# Designing a nanobody against an M28 family peptidase

The target is an M28 family peptidase from Bacteroidota, possibly just one domain of it. The site consists mostly of beta strands and their adjoining loops.

Target sequence: MKANKESLFQHVKFLTSIYPYRNYKNIESLNKAACYIENEFKKTGLPTSRQQWEAKENIYANIIASYQPEKTNRFIIGAHYDVYKEQPGADDNASSVAGLLELARMLTEHGDKLTYGIDFISFCLEEPPF

Starting nanobody, 126 residues: QVQLQESGGGLVQAGGSLTLSCAVSGLTSGNNLVGWFRQAPGKEREFVAAIILSNGRPYYTDSVKGRFTISRDNAKNTVFLQMNSLKPEDTAVYYCAATRFEFVIQLTGRDEYDYWGQGTQVTVSS

Backbone model:
């Protein structure tokens, strides 16, 4: 099972091209990234959901795709999609999100029945809780 | 430094309810997982429930699904385990545990958790 280099590149390119930078202040940019990640998870056919919360009048989200959702013994594999300050975030977040998306695709295509489940979660974490 | 303190344990009759609390301090920002484990006499410590602090997503072992609810307060300083329809088999010392993970974690693995409370006894009588 091998990662698709072109898919990885396209994910990083999309995320790093979002302007303004996808930090905690730029909600529309965060939403654009979240929608992209959600759509990519949905393309795998995995059950995909959002976990939303409000902070200082803004709504933030984690994007979750679940492999074998019925299994209670589960792994979490996560990567955050927000960036620190004003930067494209290719190395810090976008590449990890690309890896997360590709792992979900590869696992689903392989179709292995595992004794455990996996939640692929892309987090919004650069915003401190307070 | 990270500190966890459980409270709310006690004696309850079968079919009854208890709420456990875990006061959490010293966690840094990031992917924080807080869980409840339990240890019955002569048994290994086993996973009960866990919650991702940032978003409140809960996870449960099969034997407590539908009976137990894990939650957090808005300030993310306290994690609760509401235990309903208690059975004698639920009798154990309940431990709060926490860890920060970067990319991957097996949420049910006790060795994955870096920080532990001292435990609180729950006893369910017949």
């Amino acid at each position: 099972m091998k990662a698709n280099k072109e898919s990885l590149f396209q994910h990083v390119k999309f995320l790093t091209s979002i302007y303004p930078y996808r930090n905690y202040k730029n909600i529309e940019s965060l939403n654009k990234a979240a929608c992209y990640i959600e759509n990519e998870f949905k393309k795998t056919g995995l059950p995909t959901s959002r976990q939303q919360w409000e902070a200082k009048e803004n709504i933030y989200a984690n994007i979750i795709a679940s492999y074998q959702p019925e299994k209670t013994n589960r792994f979490i594999i996560g990567a955050h999609y927000d960036v620190y300050k004003e930067q494209p975030g290719a190395d810090d977040n976008a590449s990890s999100v690309a890896g997360l998306l590709e792992l979900a695709r590869m696992l689903t295509e392989h179709g292995d029945k595992l004794t455990y489940g996996i939640d692929f979660i892309s987090f919004c974490l650069e915003e401190p809780p307070f | 430094q990270v500190q966890l303190q459980e409270s709310g344990g006690g004696l309850v009759q079968a079919g009854g309810s208890l709420t456990l609390s875990c006061a959490v301090s010293g966690l840094t920002s990031g992917n924080n997982l807080v869980g409840w484990f339990r240890q019955a006499p002569g048994k290994e410590r086993e996973f009960v429930a866990a919650i991702i602090l940032s978003n409140g997503r809960p996870y449960y072992t099969d034997s407590v699904k539908g009976r137990f609810t894990i939650s957090r307060d808005n300030a993310k300083n306290t994690v609760f385990l509401q235990m309903n329809s208690l059975k004698p088999e639920d009798t154990a010392v309940y431990y709060c545990a926490a860890t920060r993970f970067e990319f991957v974690i097996q949420l049910t693995g006790r060795d994955e958790y870096d920080y532990w409370g001292q435990g609180t006894q729950v006893t369910v009588s017949s």

Numbering runs sequentially along each chain rather than by an antibody scheme. All structures here are predicted, and the outcomes are computed from them, not measured.

The binder's CDR3 loop lies along the target strand from Arg74 to Gly78, while CDR2 reaches toward target Gln51 and Asp119. Each trial mutates the best binder so far, called the working design, and is compared with it. Only improvements carry forward.

1. What happens if we change leucine 107 to asparagine and threonine 108 to isoleucine? Leu107 pairs its backbone with target Arg74 and rests against Arg74 and Ile76, while Thr108 hydrogen-bonds to target Asn73. The variant is a far poorer predicted binder and cannot be placed reliably. Either the lost nonpolar side chain or the lost hydroxyl could be responsible.

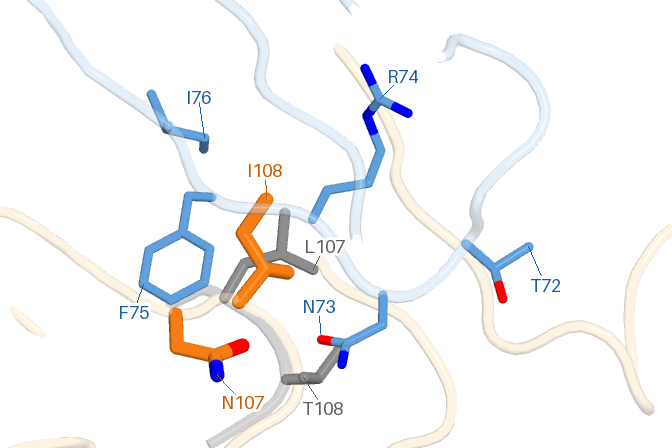
Leucine 107 to asparagine and threonine 108 to isoleucine, overlaid on the earlier pose, with old side chains gray, new ones orange and target Thr72 through Ile76 blue. Dashes in these pictures mark polar contacts in a single prediction; the text follows the consensus of the predictions, so the two can differ.

2. Binder Phe103 makes a backbone hydrogen bond with target Gly78, so what does phenylalanine 103 to tryptophan do? Predicted binding stays about the same. The bond survives, probably because it does not involve the ring.

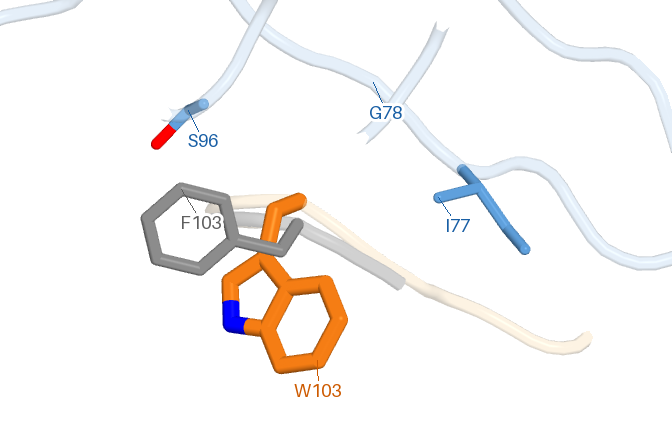
Phenylalanine 103 to tryptophan, beside target Ile77, Gly78 and Ser96.

3. Binder Ile52 and Phe101 both lean on target Ile76 and Phe123. How do isoleucine 52 to lysine and phenylalanine 101 to tyrosine fare together? They are predicted to impair binding severely, leaving the pose uncertain. A charge and a hydroxyl may be costly to bury on this nonpolar patch, though their effects cannot be separated.

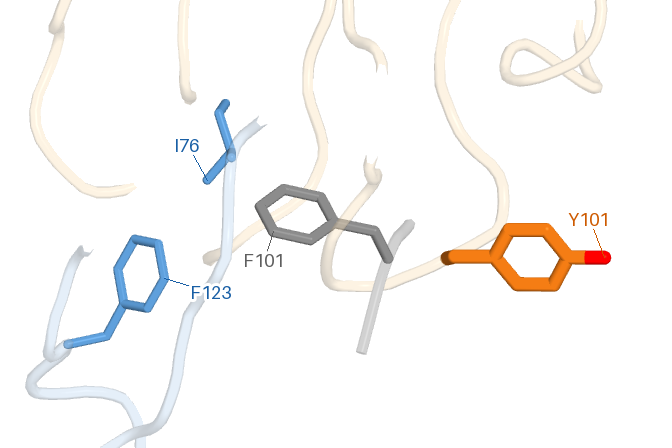
Phenylalanine 101 to tyrosine, overlaid on the earlier pose near target Ile76 and Phe123.

4. What about arginine 57 to lysine with isoleucine 105 to aspartate? Arg57 touches target Ile64 and forms a salt bridge with Asp119; Ile105 meets target Ile76 through packing and a backbone hydrogen bond. This pair underperforms badly in silico, with no dependable pose. Since lysine keeps the positive charge, a carboxylate beside Ile76 is the likelier cause, but neither mutation is tested alone.

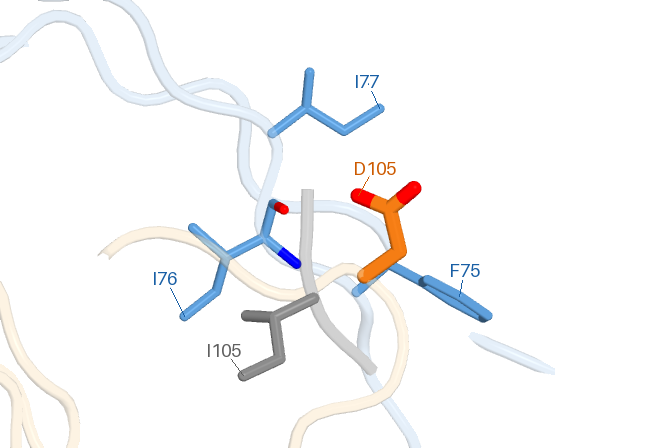
Isoleucine 105 to aspartate, overlaid on the earlier pose near target Phe75, Ile76 and Ile77.

5. Binder Gln106 hydrogen-bonds to target Asn73 and lies against Phe75. What follows from glutamine 106 to leucine? The variant performs much the same in silico. Leucine keeps the Phe75 contact but loses the hydrogen bond, and binder Asn55 loses contact with target Asn62. Nonpolar packing may offset these losses.

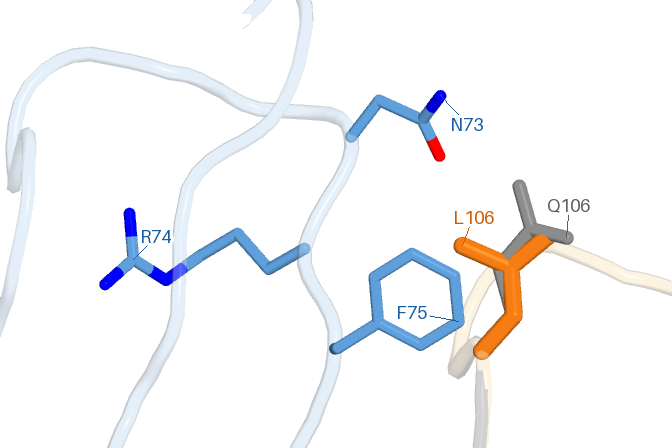
Glutamine 106 to leucine, with target Asn73, Arg74 and Phe75.

6. What would you expect from phenylalanine 101 to glycine, where the ring meets target Ile76 and Phe123? The result is expected to be a weaker binder, and its placement is uncertain. Glycine has no side chain to cover the patch, so this single mutation suggests that the ring's packing matters, although added loop flexibility may contribute.

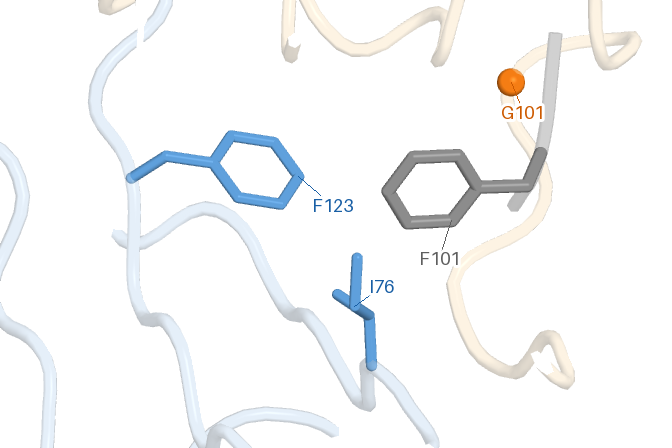
Phenylalanine 101 to glycine, beside target Ile76 and Phe123.

7. How does the binder respond to arginine 57 to phenylalanine, tyrosine 59 to lysine and valine 104 to glycine? Arg57 and Tyr59 both bond to target Asp119 and between them touch Ile64, Arg74 and Ile76; Val104 touches target Ile77. It becomes a much poorer predicted binder, without a trustworthy pose. Disrupted bonding to Asp119 and a loosened CDR3 are both plausible causes.

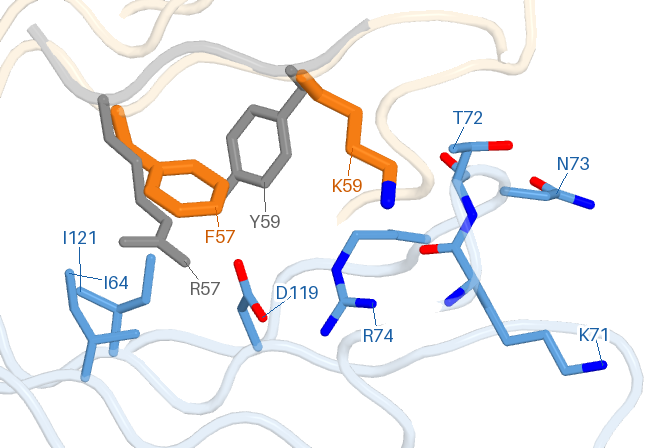
Arginine 57 to phenylalanine and tyrosine 59 to lysine, overlaid on the earlier pose near target Ile64, Arg74 and Asp119.

8. Binder Phe103 and Leu107 pair with the target backbone at Gly78 and Arg74, and Leu107 also contacts Ile76. What do phenylalanine 103 to arginine and leucine 107 to arginine bring? They are predicted to impair binding greatly, and no clear arrangement emerges. Positive charge near target Arg74 may be repelled, though either arginine could be at fault.

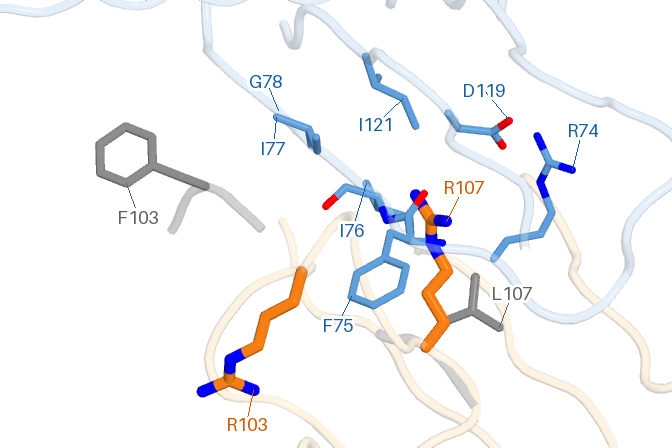
Phenylalanine 103 and leucine 107 to arginine, overlaid on the earlier pose along target Arg74 through Gly78.

9. Where do phenylalanine 103 to tyrosine and glutamine 106 to histidine take us? Recall that Phe103 bonds to target Gly78, and Gln106 engages target Asn73 and Phe75. The variant outperforms the start in silico and becomes the working design. Both new residues keep the same partners, so those contacts do not explain the gain, and neither mutation can take sole credit.

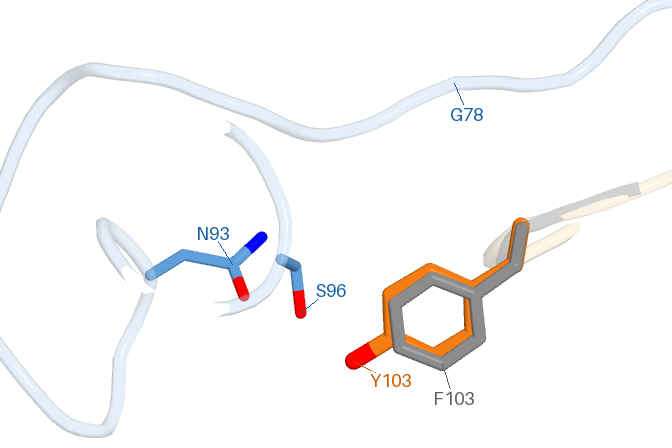
Phenylalanine 103 to tyrosine, with target Gly78, Asn93 and Ser96.

10. Binder Gly56 only grazes target Gln51. What comes of glycine 56 to histidine? Predicted binding is essentially unchanged. His56 makes a backbone hydrogen bond to Gln51, apparently with little net benefit, and the glycine stays.

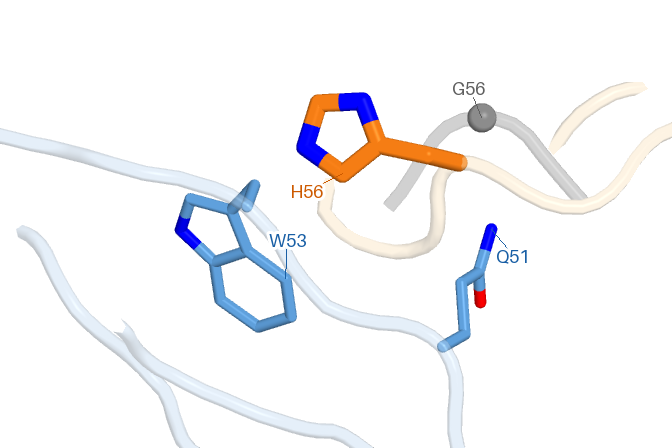
Glycine 56 to histidine, near target Gln51 and Trp53.

11. What if CDR2 takes isoleucine 52 to proline, glycine 56 to serine and arginine 57 to lysine? Ile52 contacts target Ile76 and Phe123, Gly56 brushes target Gln51, and Arg57 now touches Gln51 as well as Ile64 and Asp119. This is expected to be a far weaker binder, with an unresolved pose. Proline may distort the loop, or lysine may replace arginine poorly.

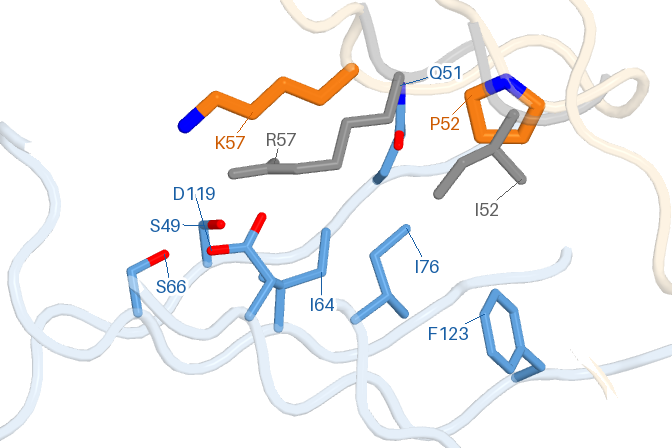
Isoleucine 52 to proline and arginine 57 to lysine, overlaid on the earlier pose near target Gln51, Ile76, Asp119 and Phe123.

12. Binder Asn55 hydrogen-bonds to target Gln51 and nestles against Gln51, Trp53 and Asn62, while Tyr59 spans target Arg74, Ile76 and Asp119. How do asparagine 55 to arginine and tyrosine 59 to asparagine compare? They underperform in silico. Arg55 keeps only the backbone bond to Gln51 and the Trp53 contact, Asn59 reaches only Arg74, and binder Arg57 parts from Gln51. The thinner interface probably accounts for the decline.

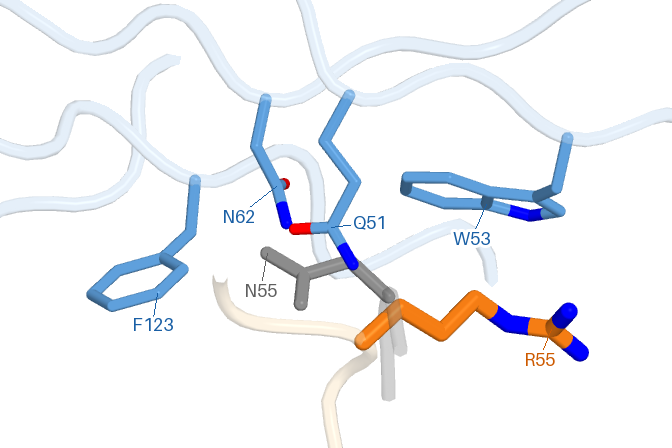
Asparagine 55 to arginine, among target Gln51, Trp53 and Asn62.

13. Binder Ser29, in CDR1, has no consistent partner on the target. Does serine 29 to valine make a difference? The two designs are comparable predicted binders. Valine picks up target Pro128, a contact perhaps too peripheral to matter, and is not kept.

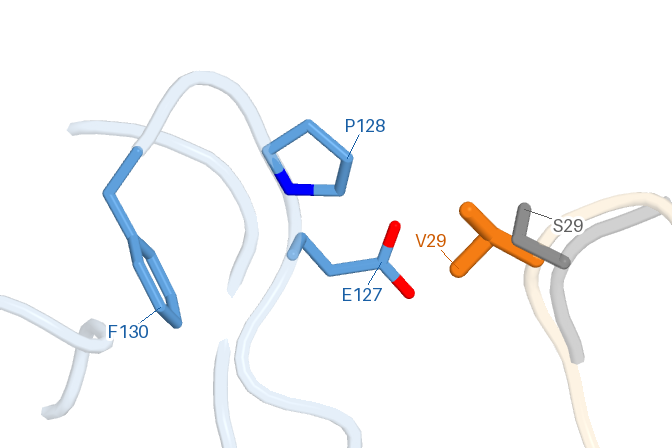
Serine 29 to valine, near target Glu127, Pro128 and Phe130.

14. What does threonine 108 to asparagine do, given that Thr108 hydrogen-bonds to target Asn73? It is predicted to improve binding and joins the working design. Asn108 rests against Asn73 and hydrogen-bonds to the backbone of target Thr72 and Arg74. Its amide, with separate donor and acceptor groups, seems suited to bridging them.

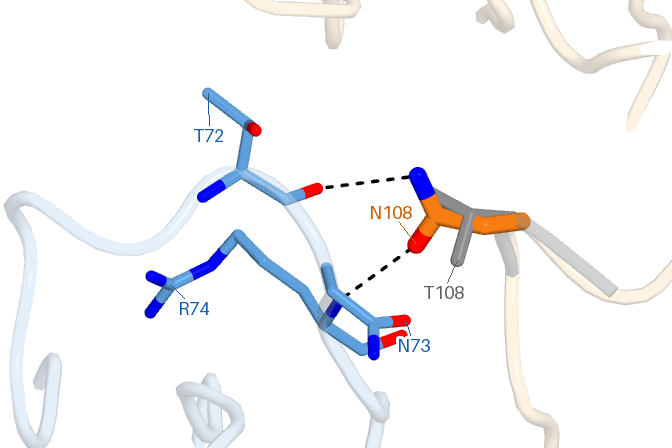
Threonine 108 to asparagine, beside target Thr72, Asn73 and Arg74.

15. And asparagine 108 to leucine, replacing that partner of target Thr72, Asn73 and Arg74 with one of similar size? This gives a poorer predicted binder, so asparagine stays. Leucine still touches Asn73 but loses the hydrogen bonds, suggesting that polar chemistry counts for more than bulk here.

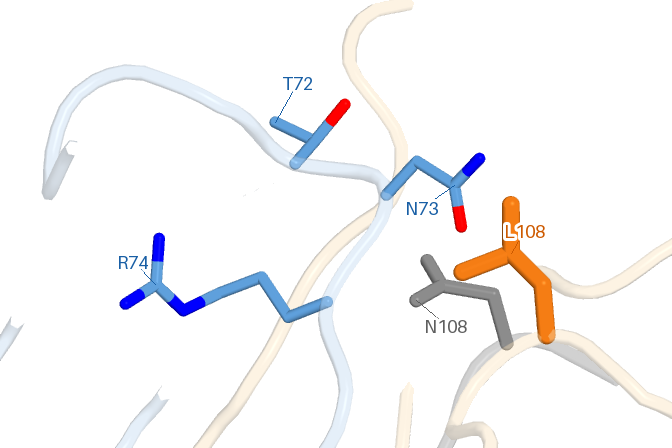
Asparagine 108 to leucine, beside target Thr72, Asn73 and Arg74.

16. What results from asparagine 31 to valine, valine 104 to isoleucine and leucine 107 to valine? Asn31 contacts target Phe123, Val104 target Ile77, and Leu107 target Arg74 and Ile76. The combination outperforms the working design in silico and replaces it. Val31 and Val107 preserve the earlier contacts, while Ile104 adds target Phe75. Better nonpolar coverage, or valine's preference for strands at 107, may help, but no mutation is isolated.

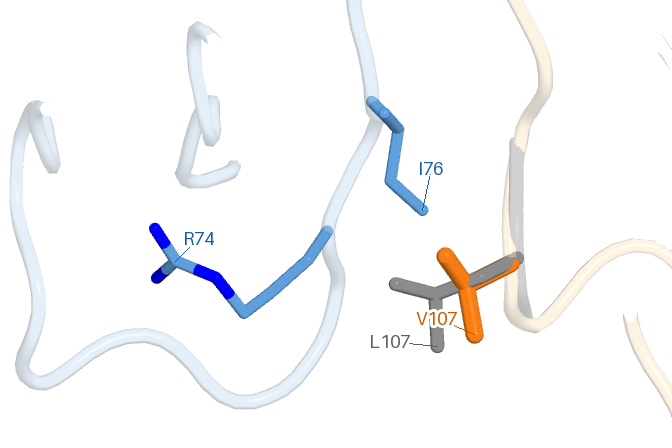
Leucine 107 to valine, against target Arg74 and Ile76.

The design from trial 16 is the best overall and is expected to be a far stronger binder than the start, with a confidently modelled interface. It carries Val31, Tyr103, Ile104, His106, Val107 and Asn108.

Final sequence: QVQLQESGGGLVQAGGSLTLSCAVSGLTSGVNLVGWFRQAPGKEREFVAAIILSNGRPYYTDSVKGRFTISRDNAKNTVFLQMNSLKPEDTAVYYCAATRFEYIIHVNGRDEYDYWGQGTQVTVSS

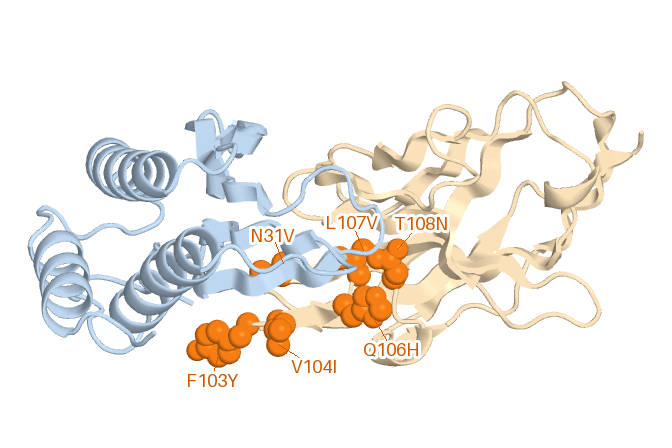
The final complex, with the target pale blue, the binder pale orange and side chains that differ from the start as orange spheres.

What, then, does this target want? The predictions favor a CDR3 whose positions 103, 105 and 107 pair backbone to backbone with target Gly78, Ile76 and Arg74. Branched nonpolar side chains suit binder positions 104, 105 and 107, all three aromatics tried fit at 103, and 106 accepts some variety. At 108 they favor asparagine, which reaches the target backbone.

Beside that strand, they favor binder Val31, Ile52 and Phe101 covering the patch formed by target Ile76 and Phe123, Arg57 and Tyr59 holding target Asp119, and Asn55 meeting target Gln51. They argue against removing the ring at 101 or the amide at 108. Less certainly, because those mutations come in groups, they also disfavor new charges along the paired strand, lysine or proline at 52, and replacing the partners of Asp119.